A helical minibinder against biotin carboxyl carrier protein

The starting design was an 86-residue minibinder that laid its first and fourth helices against the biotin carboxyl carrier protein of acetyl-CoA carboxylase from Actinomycetes. Structures and outcomes alike were computed, so every statement about binding is a prediction from a modeled interface.

Target sequence: MADIVSPLPGIFYRKPGPGKPVFVEAGDTVEVGQTIGIVEIMKQFSEIRSSAAGVLAAFLVDDGGTVNPGDVIVTVTEN

Starting binder sequence: SEAAEFRKTSELIWKFTQFLMNYPEQGDKAAFLEAFREMAEEVPEKEDFLKLIDLIEKDDVEAAEELLRRLIKDFQERWNAFLASQ

Structure prediction before any mutation:
């Protein structure tokens, strides 16, 4: 089980933009480097990328939720 | 811990961002800056945060926003380097 953490404080979003589908869902297979969400601070966006390959087990932060660096956003069940 | 130091710097970035979002209607500017200065003493980036304070004391909001955006980018780079070293 790998923890995927936020690099920055801000607001977490599951979508690349309004009206778009989420990047991934729980239960999806993800690869190392695959984008799972974004964090916004000062109108700048940073991608949150998986550091592990496997199945996305859970989102621990809601879409639009506030995060700090080191907060676990997603858990991945590693291959 | 190094991760705990990143969290302290992140908190300062976030607090100053929220302050700028409400500027100039944030109430007691002097009290915020005094508290912020005390928090900034606890991080290695304190000189950068002291520059933010100086800019706001001069009401140079545009320069403060520009500096804060640069500090965010610098923070991103250090965080990425930290992760790569793990």
């Amino acid at each position: 089980m790998a923890d995927i953490v936020s690099p920055l404080p801000g607001i977490f979003y599951r979508k690349p933009g309004p009206g778009k589908p989420v990047f991934v869902e729980a239960g999806d297979t993800v690869e190392v480097g695959q984008t799972i969400g974004i964090v916004e601070i000062m109108k700048q966006f940073s991608e949150i990328r998986s550091s592990a390959a496997g199945v996305l087990a859970a989102f621990l932060v809601d879409d639009g939720g506030t995060v700090n660096p080191g907060d676990v956003i997603v858990t991945v069940t590693e291959n | 811990s190094e991760a705990a130091e990143f969290r302290k710097t992140s908190e300062l970035i976030w607090k100053f961002t929220q302050f700028l979002m409400n500027y100039p209607e944030q109430g007691d500017k002097a009290a915020f800056l005094e508290a912020f200065r005390e928090m900034a003493e606890e991080v290695p980036e304190k000189e950068d945060f002291l520059k933010l304070i100086d800019l706001i004391e001069k009401d140079d909001v545009e320069a403060a926003e520009e500096l804060l955006r640069r500090l965010i980018k610098d923070f991103q780079e250090r965080w990425n380097a930290f992760l790569a070293s793990q």

From the binder's first helix, Trp14 spread across the target's Pro9, Gly10, Ile11, Ile41 and Thr66. From the fourth, Ile72 met the target's Leu8, Ile41 and Met42, and Trp79 reached its Val5 and Pro7. Each mutant was made from the best design so far and compared with it.

With valine in place of Ala40 and serine in place of Ile72, predicted binding appeared diminished. Binder Ala40 had made no steady target contact, whereas Ile72 had rested against three hydrophobic side chains. A small, polar serine would cover these poorly, although the mutant gave no reliable pose to confirm this.

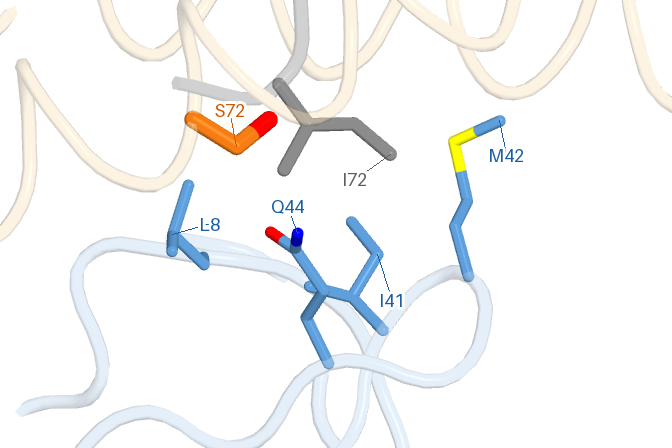
Serine in place of Ile72 near target Leu8, Ile41, Met42 and Gln44, with the old side chain gray, the new one orange and target residues blue. In every panel, a dashed line is a polar contact in that particular model; the description keeps to bonds found in a majority of the models.

Next came tyrosine in place of Ser10 and tryptophan in place of Ile72. Predicted affinity worsened. Binder Ser10 had lain against target Pro69, and either large ring could have crowded the interface. The model could not place this mutant with confidence.

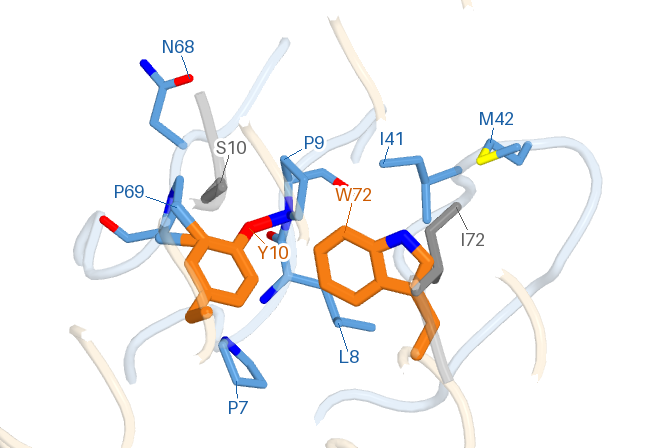
Tyrosine at 10 and tryptophan at 72, with target Leu8, Ile41, Met42 and Pro69.

The mutant with aspartate in place of Arg7 and phenylalanine in place of Glu65 was impaired in predicted binding. Binder Arg7 had grazed target Asn68 and Pro69, while Glu65 had leaned on target Met42. One mutation reversed a charge and the other removed one, but with no dependable pose the cause stayed open.

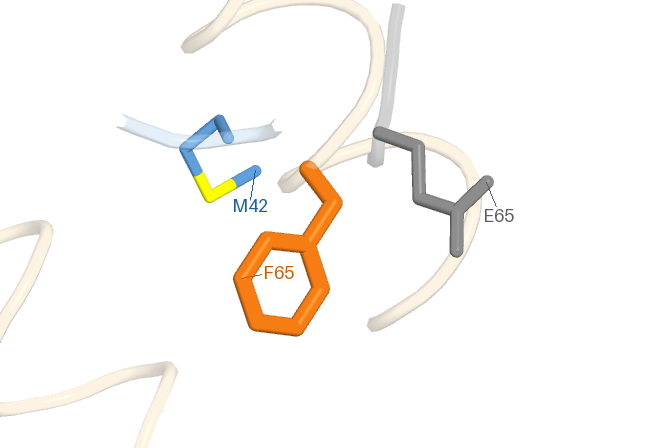
Phenylalanine in place of Glu65, beside target Met42.

Lysine in place of Leu68, with methionine in place of Ile72, seemed in the model to bind less strongly than the best design so far. Both original residues had touched target Met42, and no convincing pose emerged without them. A charge beside that nonpolar side chain may have been costly, as may the loss of isoleucine's branched shape.

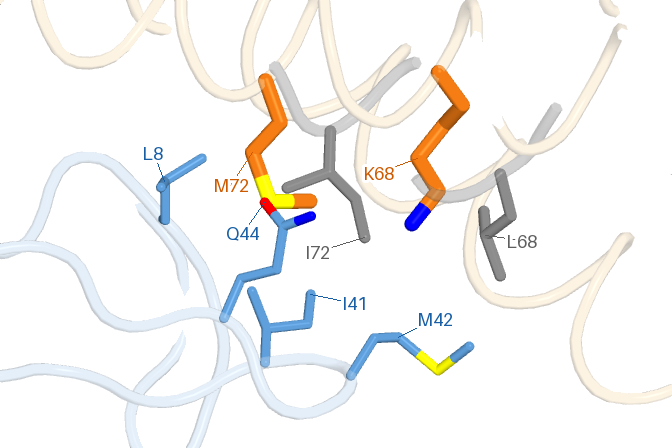
Lysine at 68 and methionine at 72, with target Leu8, Ile41, Met42 and Gln44.

With serine in place of Thr17 and threonine in place of Phe75, the modeled interface was plausibly as stable as before. Binder Ser17 kept the contact with target Met42. Thr75 still touched target Leu8 but no longer Pro69, suggesting that the aromatic ring was dispensable here. Neither mutation was retained.

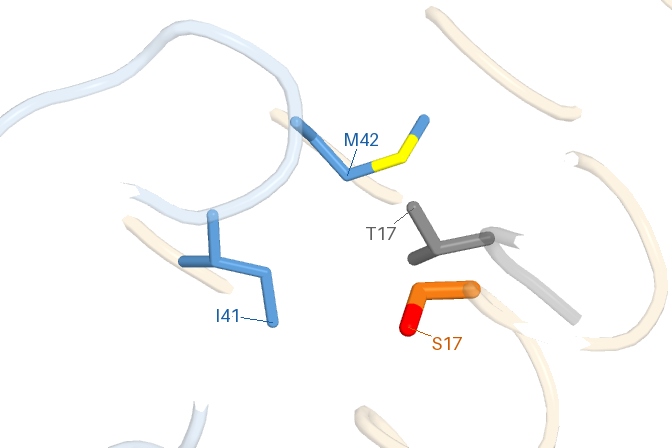
Serine in place of Thr17, near target Ile41 and Met42.

In the presence of threonine in place of Ser10 and alanine in place of Ile72, computed binding appeared weaker, and the pose was uncertain. Threonine added a branch beside target Pro69, while alanine removed most of the side chain that had met target Leu8, Ile41 and Met42. Either could have been responsible.

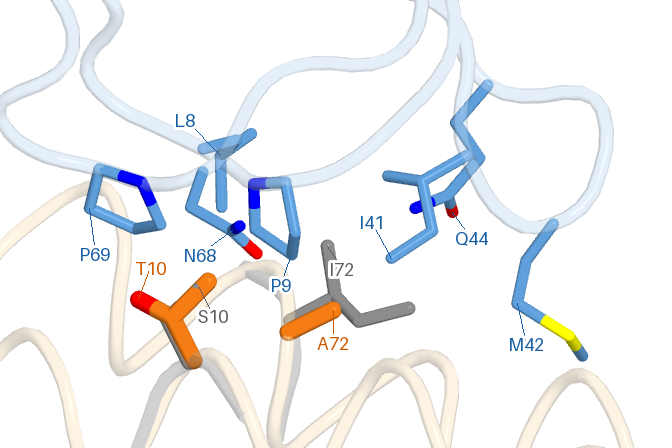
Threonine at 10 and alanine at 72, laid onto the earlier pose near target Leu8, Ile41, Met42 and Pro69.

Glutamate in place of Arg7 was then paired with serine in place of Ile72. Expected affinity fell, and no trustworthy pose was found. Binder Arg7 had been only at the fringe of the interface, making the loss of isoleucine's hydrophobic contacts the likelier explanation.

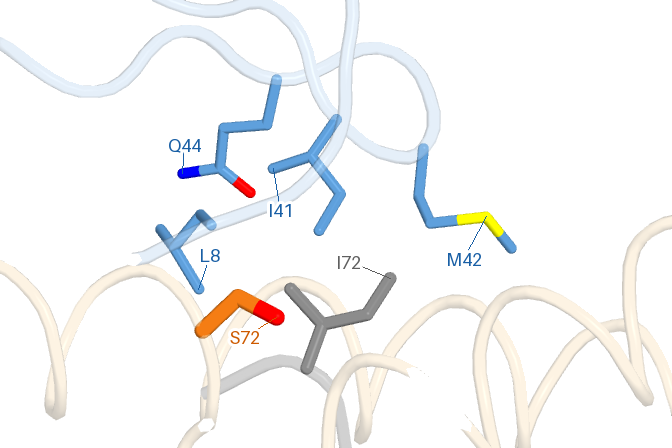
Serine in place of Ile72, facing target Leu8, Ile41, Met42 and Gln44.

For glutamine in place of Arg7 with asparagine in place of Ile72, modeled binding was impaired and the placement doubtful. Asparagine is close to isoleucine in size, but its amide needs hydrogen-bond partners that the target's nonpolar side chains there could not supply. That may explain the loss, though position 7 also changed.

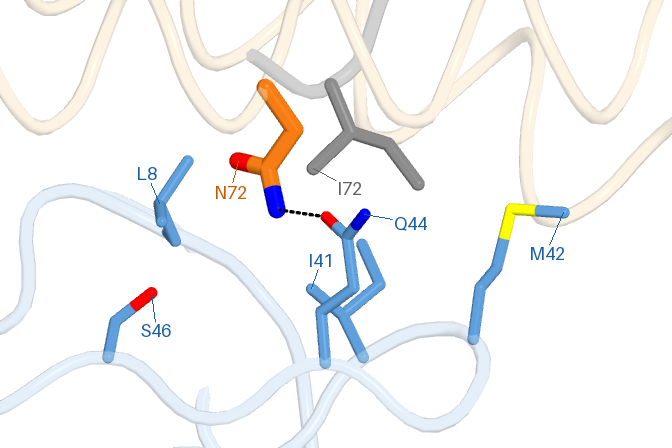
Asparagine in place of Ile72, among target Leu8, Ile41, Met42, Gln44 and Ser46.

The mutant with aspartate in place of Glu65 was predicted to bind about as strongly as the best design so far. The shorter acid only brushed target Met42. Binder Arg69 gained a hydrogen bond to that residue's backbone, while Ile72 lost touch with target Leu8. Such shifts apparently balanced, and glutamate stayed.

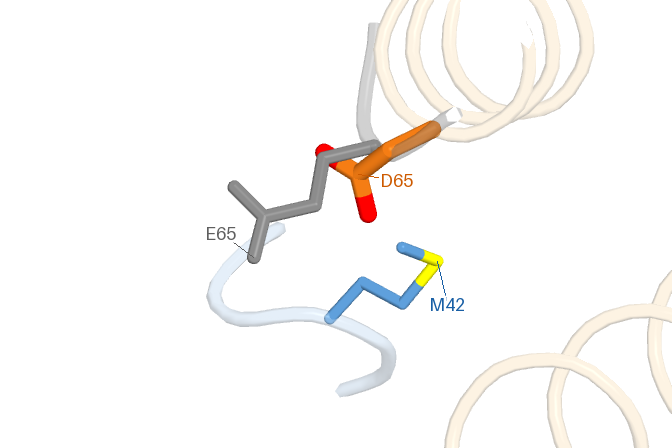
Aspartate in place of Glu65, beside target Met42.

After glycine went in place of Ser10, the computed interface looked as stable as before. Glycine made only glancing contact with target Pro9 and Pro69, so the serine side chain seemed to contribute little. The mutation was not carried forward.

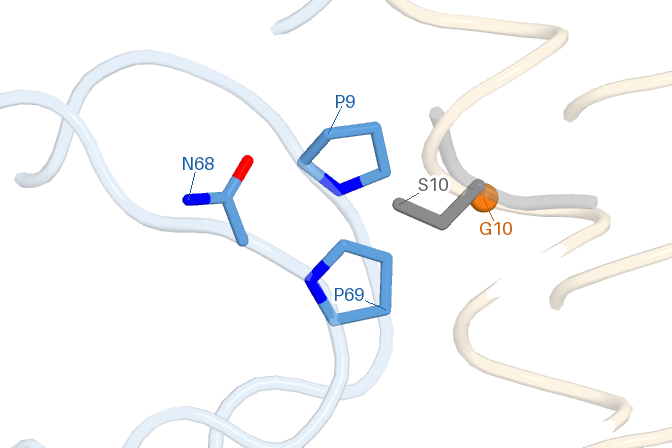
Glycine in place of Ser10, near target Pro9, Asn68 and Pro69.

With leucine in place of Ser10, predicted binding appeared reduced. The contact with target Pro69 gave way to an unresolved pose. Since glycine had been tolerated, this single mutation suggested that the helix passed too close to the target to admit a bulky side chain.

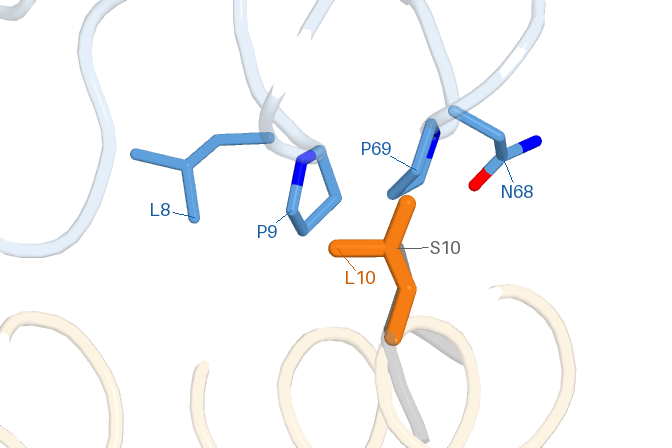
Leucine in place of Ser10, laid onto the earlier pose near target Leu8, Pro9, Asn68 and Pro69.

Leucine in place of Ser10 was next combined with leucine in place of Glu65. Modeled affinity worsened, again without a settled pose. Leu10 had been unfavorable alone, so little could be learned about offering target Met42 a hydrophobic neighbor at binder position 65.

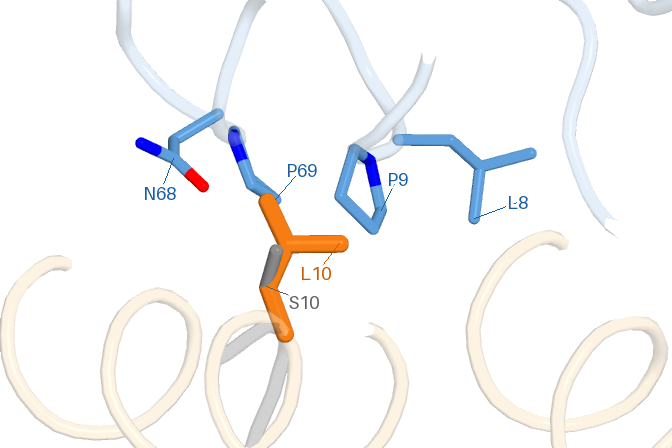
Leucine at 10, laid onto the earlier pose beside target Leu8, Pro9, Asn68 and Pro69.

The mutant with phenylalanine in place of Leu68 was essentially unchanged in predicted binding. The ring rested on target Met42 as leucine had, consistent with a site that accepts either nonpolar shape. Binder Ile13 gained contact with target Leu8, while Thr17 lost Met42. The starting design remained the best so far.

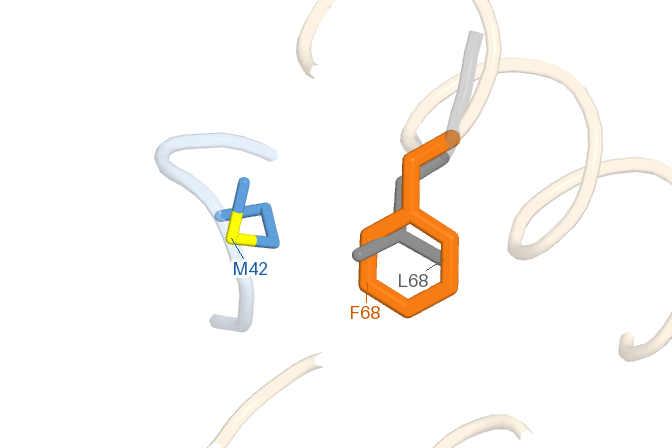
Phenylalanine in place of Leu68 beside target Met42, with the old binder laid onto the new pose.

Asparagine in place of Glu65, with methionine in place of Ile72, seemed by computation to bind less strongly. Both positions had contacted target Met42, and the new arrangement could not be established. Methionine preserved hydrophobicity, so shape may have mattered at 72, though the charge lost at 65 could also have contributed.

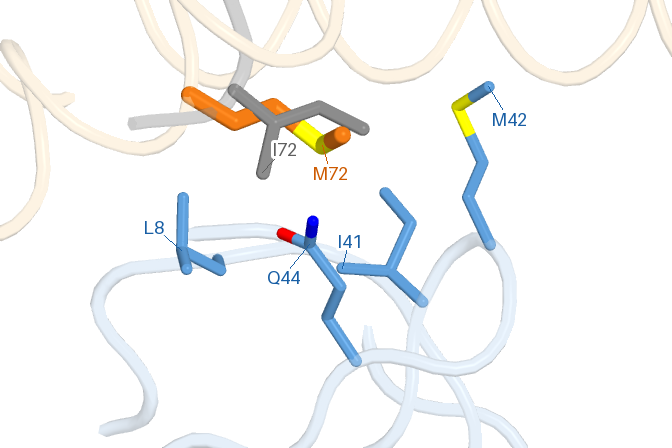
Methionine in place of Ile72, near target Leu8, Ile41, Met42 and Gln44.

With alanine in place of Ser10, the predicted interface was about as stable as before. Alanine lightly touched target Pro7 and Pro69, fitting the idea that this position needed to stay small. Serine was kept.

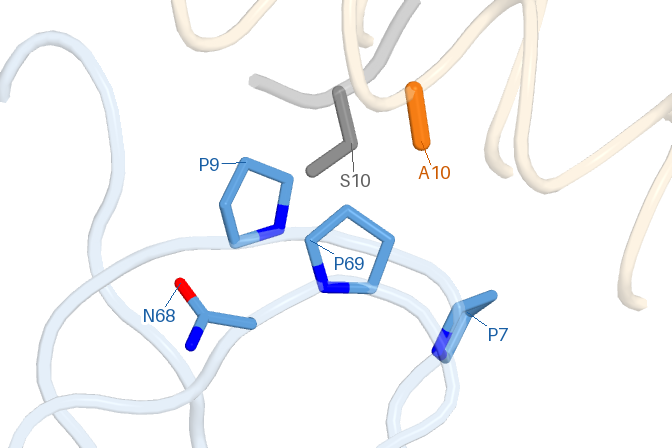
Alanine in place of Ser10, near target Pro7, Pro9, Asn68 and Pro69.

In the presence of phenylalanine in place of Leu68 and tyrosine in place of Asn80, predicted binding appeared greatly enhanced. Binder Phe68 stayed against target Met42. Asn80 had made no steady contact, but Tyr80 lay against target Pro7 and Arg49 and hydrogen-bonded to the backbone of Glu47 and Arg49. Tyrosine suits such a site, offering a ring for the proline and a hydroxyl for exposed strand backbone. Because Phe68 alone had changed little, the gain probably came from Tyr80, though the two may have cooperated. Both were carried forward in the new best design so far.

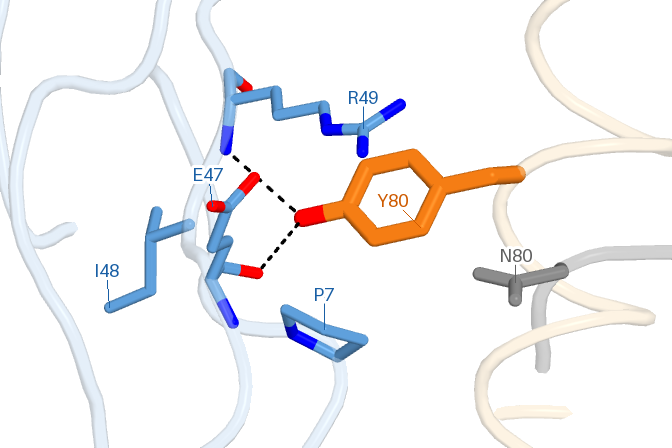
Tyrosine in place of Asn80, with target Pro7, Glu47, Ile48 and Arg49.

Tyrosine was then put in place of Trp79. Predicted affinity improved, and the mutation was kept. Both rings contacted target Pro7. Binder Phe75 now also reached Pro7, and Arg7 met target Gly70, while hydrogen bonds from Trp14 to target Asn68 and from Tyr80 to target Glu47 disappeared. The smaller ring may have let the helix settle better, but these mixed changes did not clearly explain the gain.

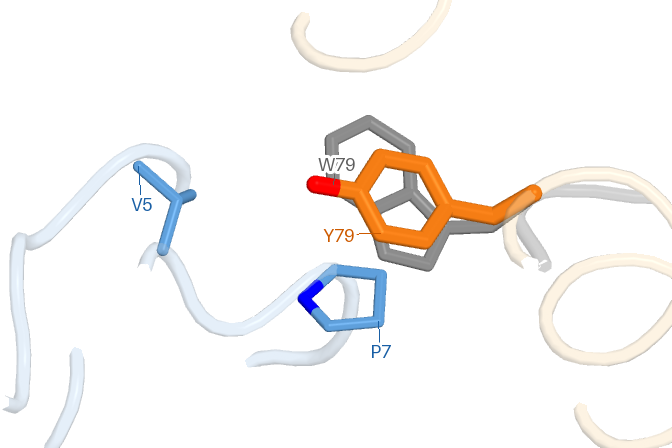
Tyrosine in place of Trp79, near target Val5 and Pro7.

The best design overall thus carried Phe68, Tyr79 and Tyr80. Its interface was modeled with confidence, and its predicted binding was far better than that of the starting design.

Final binder sequence: SEAAEFRKTSELIWKFTQFLMNYPEQGDKAAFLEAFREMAEEVPEKEDFLKLIDLIEKDDVEAAEELFRRLIKDFQERYYAFLASQ

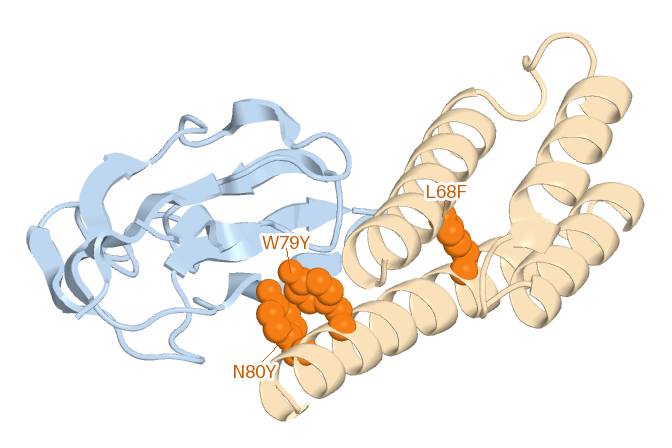
The final complex, with the target pale blue, the binder pale orange and side chains that differ from the start as orange spheres.

The predictions favored a binder that covered the target's hydrophobic Leu8, Ile41 and Met42 with isoleucine at 72 and flanked Met42 with leucine or phenylalanine at 68. Every replacement of Ile72 fared worse, although none was tested alone. Binder Trp14, never mutated, covered target Pro9, Gly10, Ile41 and Pro69, while binder Arg69 and Gln76 supplied hydrogen bonds along the target's stretch from Met42 to Glu47. The gains came with tyrosines at 79 and 80 against target Pro7, the latter also bonding to the backbone of Arg49. Binder position 10 was best kept as serine, alanine or glycine, and either acid served at 65. The predictions argued against bulk at 10 and, less directly, against changing the size, shape or polarity of Ile72.